# A minibinder on the loops of a carboxypeptidase regulatory-like domain

The surface covered by the binder consisted mostly of loops, with exposed leucine, isoleucine and tryptophan side chains among polar and charged neighbours. It belonged to a carboxypeptidase regulatory-like domain-containing protein from Burkholderiaceae, and the binder was a 64-residue miniprotein.

Target sequence: MKISWTGLFLALYWSLTSALAQTTSLLPETKNINGLMYMTGGIGSEESEAMQELGKKWPLLVEFSQDHPQRALWISDVQIKLSKKGSKTPSLEIVTEGPILLIDLPPGEYTIDAVFEGRPLKRNIKIEASKSNQLNLMWPIVK

Starting binder: MRSPLREFLARYFPEEERERLYREYTERYGDNFGYEVDEDGNVYLLYYNEKDDFALLVKRLRVQ

The two are predicted to dock like this:
Amino acid sequence: MKISWTGLFLALYWSLTSALAQTTSLLPETKNINGLMYMTGGIGSEESEAMQELGKKWPLLVEFSQDHPQRALWISDVQIKLSKKGSKTPSLEIVTEGPILLIDLPPGEYTIDAVFEGRPLKRNIKIEASKSNQLNLMWPIVK
Amino acid sequence: MRSPLREFLARYFPEEERERLYREYTERYGDNFGYEVDEDGNVYLLYYNEKDDFALLVKRLRVQ
Repeated sequence: MKISWTGLFLALYWSLTSALAQTTSLLPETKNINGLMYMTGGIGSEESEAMQELGKKWPLLVEFSQDHPQRALWISDVQIKLSKKGSKTPSLEIVTEGPILLIDLPPGEYTIDAVFEGRPLKRNIKIEASKSNQLNLMWPIVK
Repeated sequence: MRSPLREFLARYFPEEERERLYREYTERYGDNFGYEVDEDGNVYLLYYNEKDDFALLVKRLRVQ
């Protein structure tokens, strides 16, 4: 009589992957445009905390806010164009679904063009191998 | 007592849009809303997540 240890490990692995899939449901859907992985969301506290924690391992995390008396306000529905420096064709063109955006970018130099309520902001960023970057885009107080 | 979201919609939106917008905002965010009016006539609809120490700007209107 032989007991297959391989079958036992496969069963444990299947159970672990199922549990991990349930845990990752705290994150918004990972999307892909031409091989570029990204996530947008962070409206609820559980989702925002999960995205911020994952962002420590991703090349780029972007947070979006509107400056306001006493405190900044998180924002969504920001129009984003991400372009490689020197390129006229955006690598990513989306509308954010919450205040946090994660992008799995290859190393390089990029420009982020963001529009919120018709008001533009522009930032240049450098993505380095094996480093995570956090960028905060904040629109000035509305007068 | 009327919720802040219903009060905001009743004050700033026409009758025929209120229920649609109420469903849209509550489905996307939840039910913990407030709104602010500043001295310049801007109205800010805010959503407060489970941590009440910060807020998300849902909608800004200029009313003048």

Every structure and every verdict on binding came from computation, not measurement.

In the starting model, the binder's Ala55 and Leu57 formed backbone hydrogen bonds with target Trp74, while Leu56 between them lay against target Ile43, Trp74 and Pro99. Each design changed the best binder so far, called the parent, and its changes were carried forward only where stated.

## The second and third strands

In terms of predicted binding, tyrosine 44 to aspartate was a large step backward from the parent. The tyrosine, on the binder's second strand, had rested against target His68, whereas aspartate only grazed that residue and target Leu73. A short, charged side chain probably could not replace the broad face of the ring.

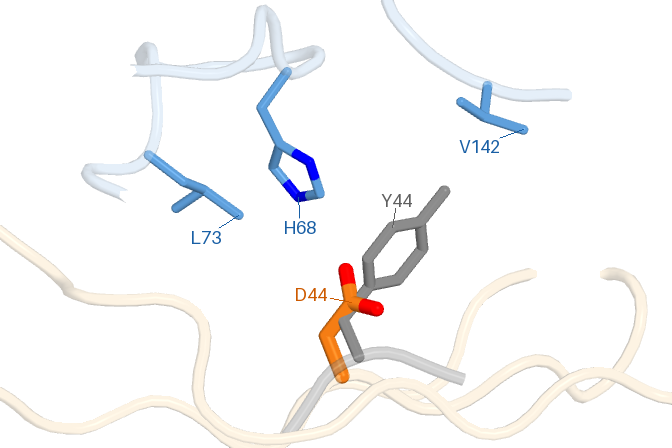
Tyrosine 44 to aspartate, with the old side chain in gray, the new one in orange, and target His68, Leu73 and Val142 in blue. The close-ups each come from a single predicted structure, whose polar contacts are dashed; only those that persist from model to model count as bonds in the text.

With arginine 60 to lysine, on the third strand, modelled engagement with the target faded. Arginine had touched target Val142 and formed a salt bridge with target Glu117, although it lay near the like charge of target Arg119. Lysine kept the charge but scarcely reached Glu117, so the cost may have come from losing contacts with little in return.

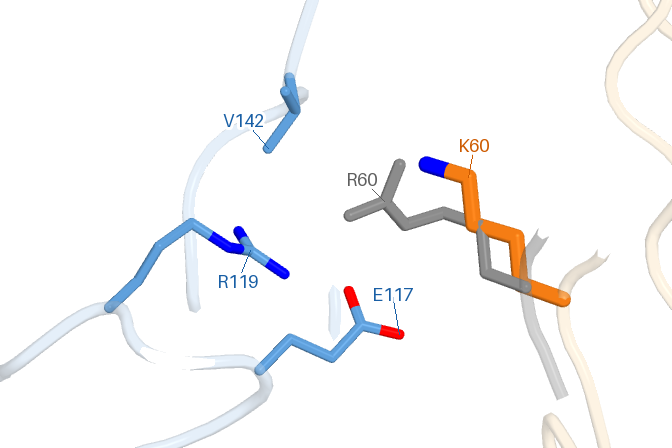
Arginine 60 to lysine, beside target Glu117, Arg119 and Val142.

The expected effect of leucine 57 to glycine was much weaker binding. This third-strand leucine had nestled among target Gln66, Leu73, Ile75 and Phe116. The variant could not be placed reliably, so its contacts were unknown, but glycine presumably removed the hydrophobic packing and loosened the backbone that paired with target Trp74.

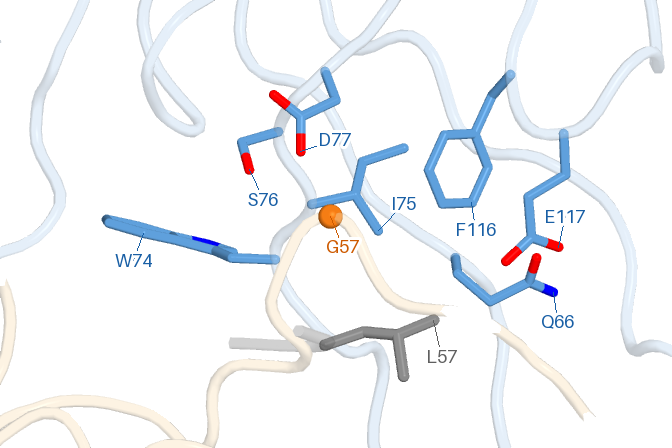
Leucine 57 to glycine, laid onto the parent's pose, with target residues including Gln66, Trp74, Ile75 and Phe116.

## The connecting loop and neighbouring strands

Predicted binding strength for alanine 55 to proline was higher than for the parent, and this design became the new parent. Sitting in the loop before the third strand, proline kept the backbone hydrogen bond with target Trp74 and added packing against target Arg71 and Leu73. Its ring may also have held the loop in a suitable shape. Nearby, binder Asn49 replaced Glu50 as the hydrogen-bond partner of target Ser45.

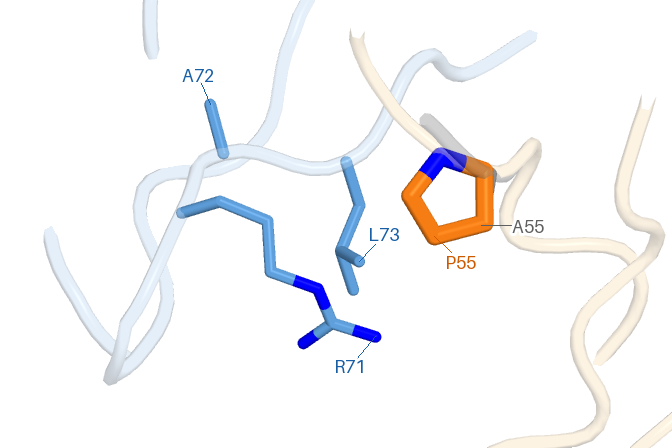
Alanine 55 to proline, beside target Arg71, Ala72 and Leu73.

Together, leucine 46 to phenylalanine, tyrosine 48 to alanine and aspartate 52 to glutamate were a large setback for computed binding. Binder position 46, on the second strand, lost its packing against target Leu73, and loop position 48 lost a faint contact with target Arg71. The longer Glu52 gained a hydrogen bond to target Ser48 and contact with target Trp74, apparently too little to compensate.

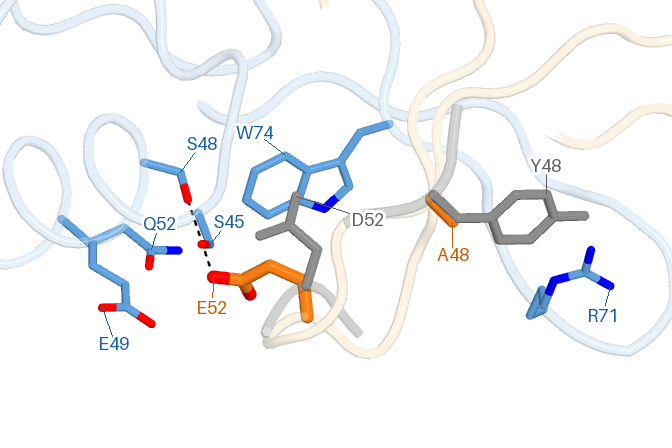
Aspartate 52 to glutamate and tyrosine 48 to alanine, with target residues including Ser48, Arg71 and Trp74.

With glutamate 36 to threonine, asparagine 49 to threonine and aspartate 52 to tyrosine, predicted engagement fell sharply. In the binder's loop, Thr49 still bonded to target Ser45, and Tyr52 reached target Gly42, Ser48 and Trp74. On the first strand, however, Thr36 gave up both a hydrogen bond to target His68 and a salt bridge with target Arg71. That loss was a plausible cause, though it was not isolated.

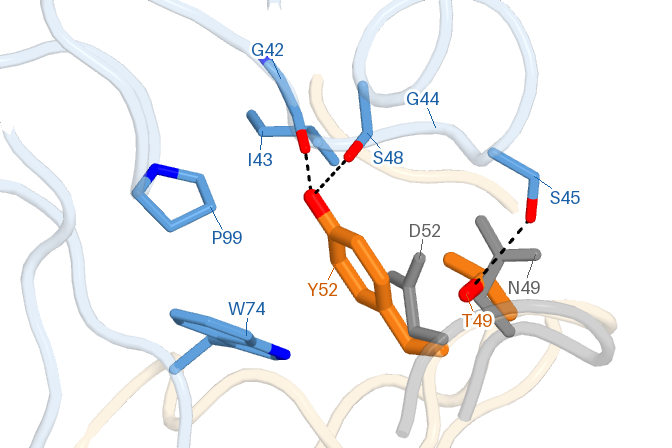
Aspartate 52 to tyrosine and asparagine 49 to threonine, with target residues including Gly42, Ser45, Ser48 and Trp74.

The predicted effect of glutamate 36 to aspartate alone was weaker binding. The salt bridge with target Arg71 survived, but the hydrogen bond to target His68 did not. Glutamate's extra methylene probably let one carboxylate serve both partners.

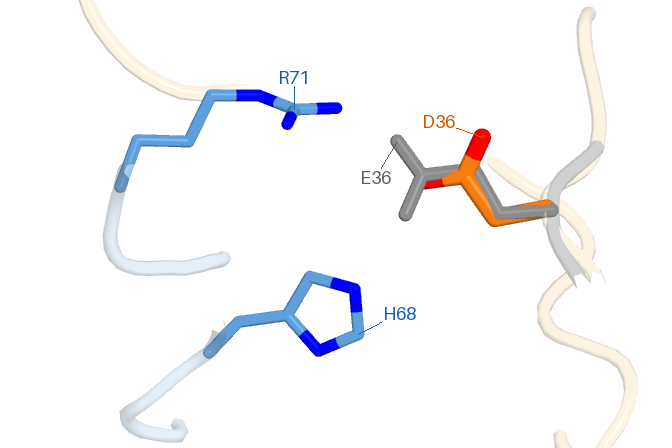
Glutamate 36 to aspartate, beside target His68 and Arg71.

Computed binding strength for leucine 46 to phenylalanine alone was lower than for the parent. Both side chains lay against target Leu73, but in the variant binder Leu57 and Arg60 lost their packing with target Phe116 and Glu117, respectively. The bulkier ring may have disturbed the seating of the adjacent strand.

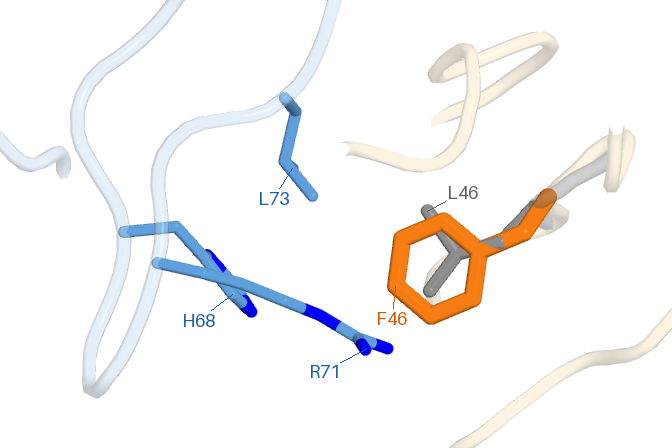
Leucine 46 to phenylalanine, beside target His68, Arg71 and Leu73.

## Around target Leu73, Trp74 and Ile75

For predicted binding, glutamate 36 to glutamine, leucine 46 to valine and leucine 57 to serine were a long step backward. No trustworthy arrangement of the complex emerged. The changes removed the charge facing target Arg71, shortened a side chain on target Leu73 and put a small polar group opposite target Ile75 and Phe116. Any of these could have contributed.

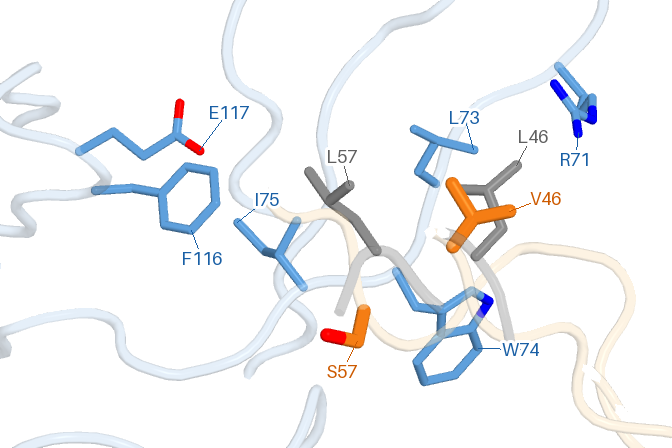
Leucine 57 to serine and leucine 46 to valine, laid onto the parent's pose, with target residues including Leu73, Ile75 and Phe116.

With asparagine 42 to aspartate, phenylalanine 54 to glutamate and leucine 57 to phenylalanine, engagement was expected to fade. Second-strand position 42 lost its slight contact with target Val142 and Lys143, while loop position 54 stayed on target Ala72 and Trp74 but left target Arg71. Binder Phe57 kept leucine's partners and added target Glu117. Poorer fit or the cost of desolvating new acids might have been responsible, but the contacts did not settle it.

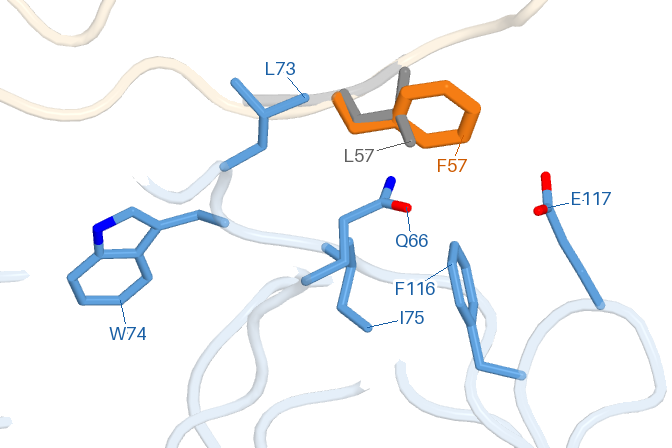
Leucine 57 to phenylalanine, with target residues including Leu73, Ile75, Phe116 and Glu117.

Phenylalanine 54 to arginine, proline 55 to aspartate and arginine 60 to glutamine left predicted binding neither stronger nor weaker. Binder Arg54 packed only against target Trp74. Asp55 traded proline's packing for a salt bridge with target Arg71 and kept the backbone bond, while Gln60 replaced a salt bridge with hydrogen bonds to target Gln66 and Glu117. Polar gains may have balanced the lost packing.

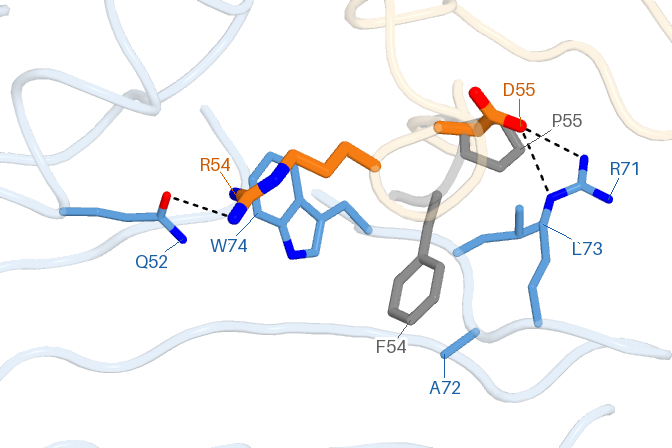
Phenylalanine 54 to arginine and proline 55 to aspartate, with target residues including Arg71, Leu73 and Trp74.

## The second helix and second strand

Modelled binding strength for arginine 28 to alanine seemed level with the parent. This residue on the second helix had formed a salt bridge with target Asp77 in the starting model, but in the parent it only brushed target Ile43, Ser76, Asp77 and Glu97. Alanine made no lasting contact, which suggested there had been little to lose.

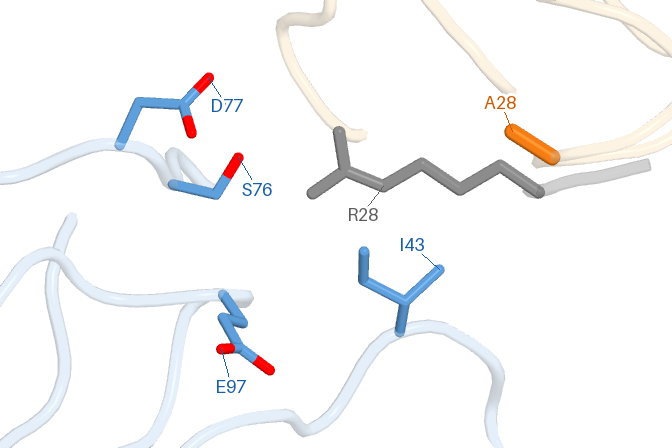
Arginine 28 to alanine, near target Ile43, Ser76, Asp77 and Glu97.

In terms of predicted binding, leucine 46 to isoleucine was neither a gain nor a loss. Packing against target Leu73 persisted, with mixed small shifts elsewhere. Given the result with phenylalanine, this site appeared to prefer an aliphatic group of leucine's size, however it branched.

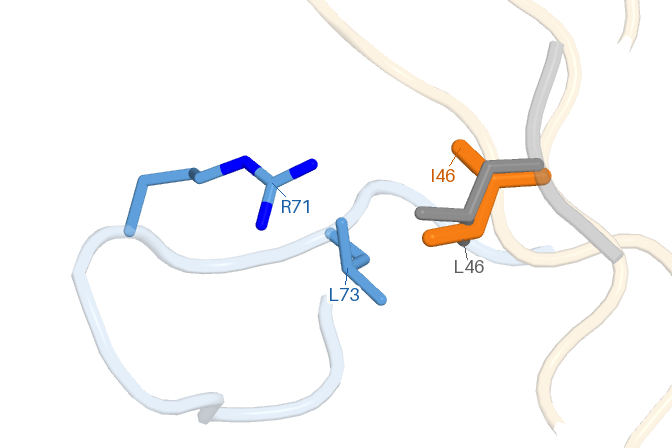
Leucine 46 to isoleucine, beside target Arg71 and Leu73.

## Along the loop and into the third strand

With phenylalanine 33 to leucine, lysine 51 to arginine and phenylalanine 54 to arginine, computed engagement remained steady. First-strand position 33 had no consistent target contact before or after. In the loop, Arg51 added a backbone hydrogen bond to target Ser45 and a salt bridge with target Glu49, and Arg54 exchanged target Arg71 for Leu73. These gains may have been offset, since binder Glu36 and Asn49 lost their hydrogen bonds to target His68 and Ser45.

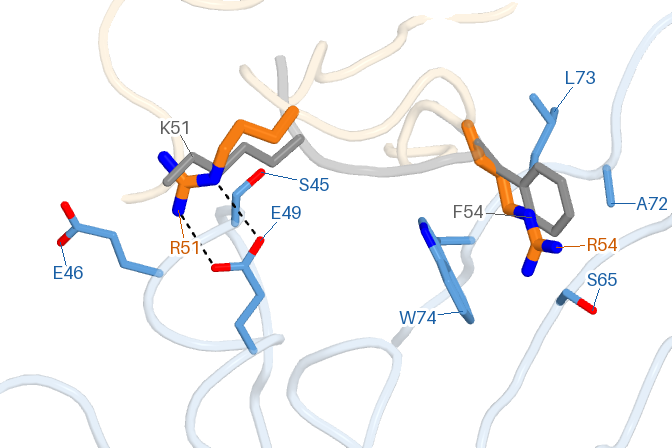
Phenylalanine 54 to arginine and lysine 51 to arginine, with target residues including Ser45, Glu49, Leu73 and Trp74.

The expected effect of leucine 57 to lysine was far weaker binding. Lysine kept the backbone bond and the contacts with target Leu73 and Ile75, and even added a hydrogen bond to target Gln66 and a salt bridge with target Glu117. It lost target Phe116, however, and binder Arg60 no longer packed against Glu117. The new polar bonds probably failed to repay the cost of placing a charge in a largely hydrophobic site.

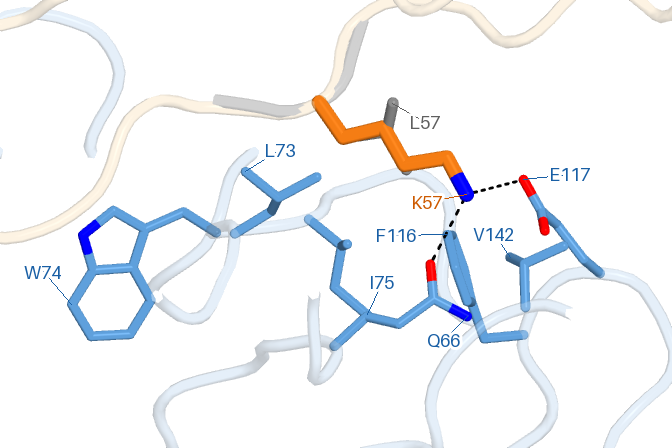
Leucine 57 to lysine, with target residues including Gln66, Ile75, Phe116 and Glu117.

Predicted binding strength for lysine 51 to arginine, phenylalanine 54 to arginine and arginine 60 to glutamate was higher than for the parent, and all three were carried forward. Binder Arg51 again paired with target Glu49. Arg54 lay along target Ala72, Leu73 and Trp74, bonding to the tryptophan through its own backbone. Glu60 gave up the salt bridge with target Glu117 and only skimmed target Gln66, while binder Arg62 took up contact with target Val142.

The same two arginines had brought no net gain alongside the change at position 33. Removing the positive charge near target Arg119 may therefore have helped, but no design isolated that change.

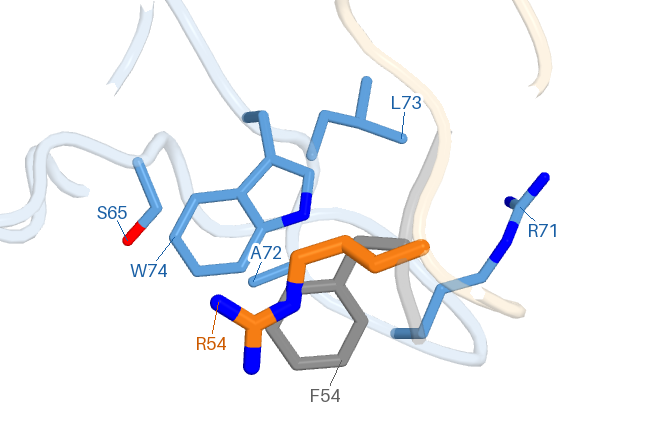
Phenylalanine 54 to arginine, beside target Ser65, Arg71, Ala72, Leu73 and Trp74.

In terms of modelled binding, aspartate 53 to arginine was a step backward from the new parent. The loop aspartate had lightly touched target Arg71. Arginine found no stable partner, and binder Arg54 lost its backbone hydrogen bond to target Trp74. Another positive charge between the binder's Arg51 and Arg54 may have unsettled the loop.

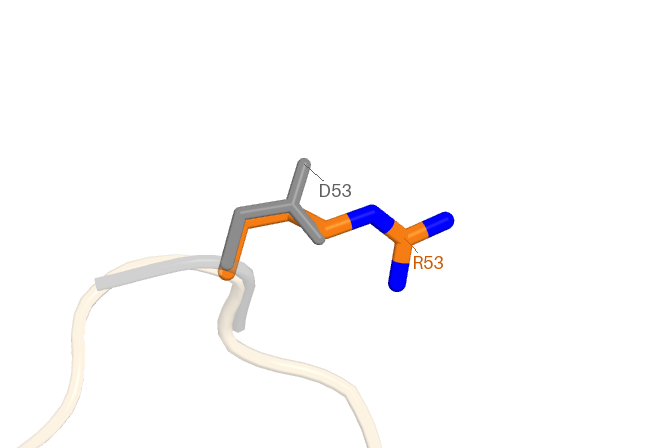
Aspartate 53 to arginine, with no target residue close enough to be drawn.

With leucine 56 to isoleucine, predicted engagement held steady. This third-strand side chain still met target Ile43, Trp74 and Pro99, though no longer Ile75. Binder Arg54 meanwhile traded some packing for a salt bridge with target Glu63. The hydrophobic patch seemed to accept either isomer, and the parent was retained.

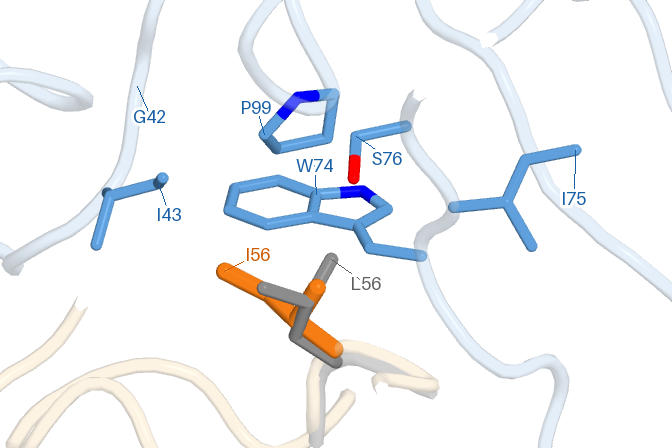
Leucine 56 to isoleucine, with target residues including Ile43, Trp74, Ile75 and Pro99.

## The interface as a whole

The best design carried lysine 51 to arginine, phenylalanine 54 to arginine, alanine 55 to proline and arginine 60 to glutamate. Its interface was modelled with confidence, and its predicted binding was far better than at the start.

Final binder: MRSPLREFLARYFPEEERERLYREYTERYGDNFGYEVDEDGNVYLLYYNERDDRPLLVKELRVQ

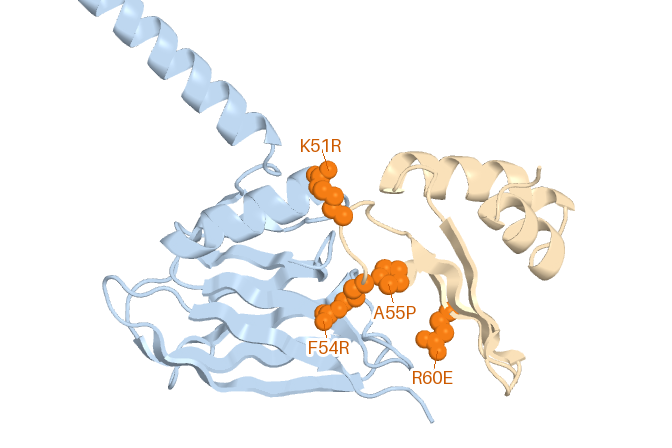
The whole final complex, with the target in pale blue, the binder in pale orange and the side chains that differ from the start as orange spheres.

The predictions favored a binder whose positions 55 and 57 paired with the backbone of target Trp74, surrounded by well-fitted nonpolar side chains: proline at 55, leucine at 57, and leucine or isoleucine at 46 and 56. Beside this core, they favored tyrosine at 44 against target His68, and glutamate at 36 to span target His68 and Arg71. Arginines at 51 and 54, facing target Glu49 and Trp74, were favored in combination with glutamate at 60, while the arginine at 28 appeared dispensable.

They disfavored glycine or lysine at binder position 57, an aromatic ring at 46, shorter side chains at 36 and 44, lysine at 60 and arginine at 53. Extra hydrogen bonds and salt bridges did not reliably improve predicted binding when they came at the expense of hydrophobic packing.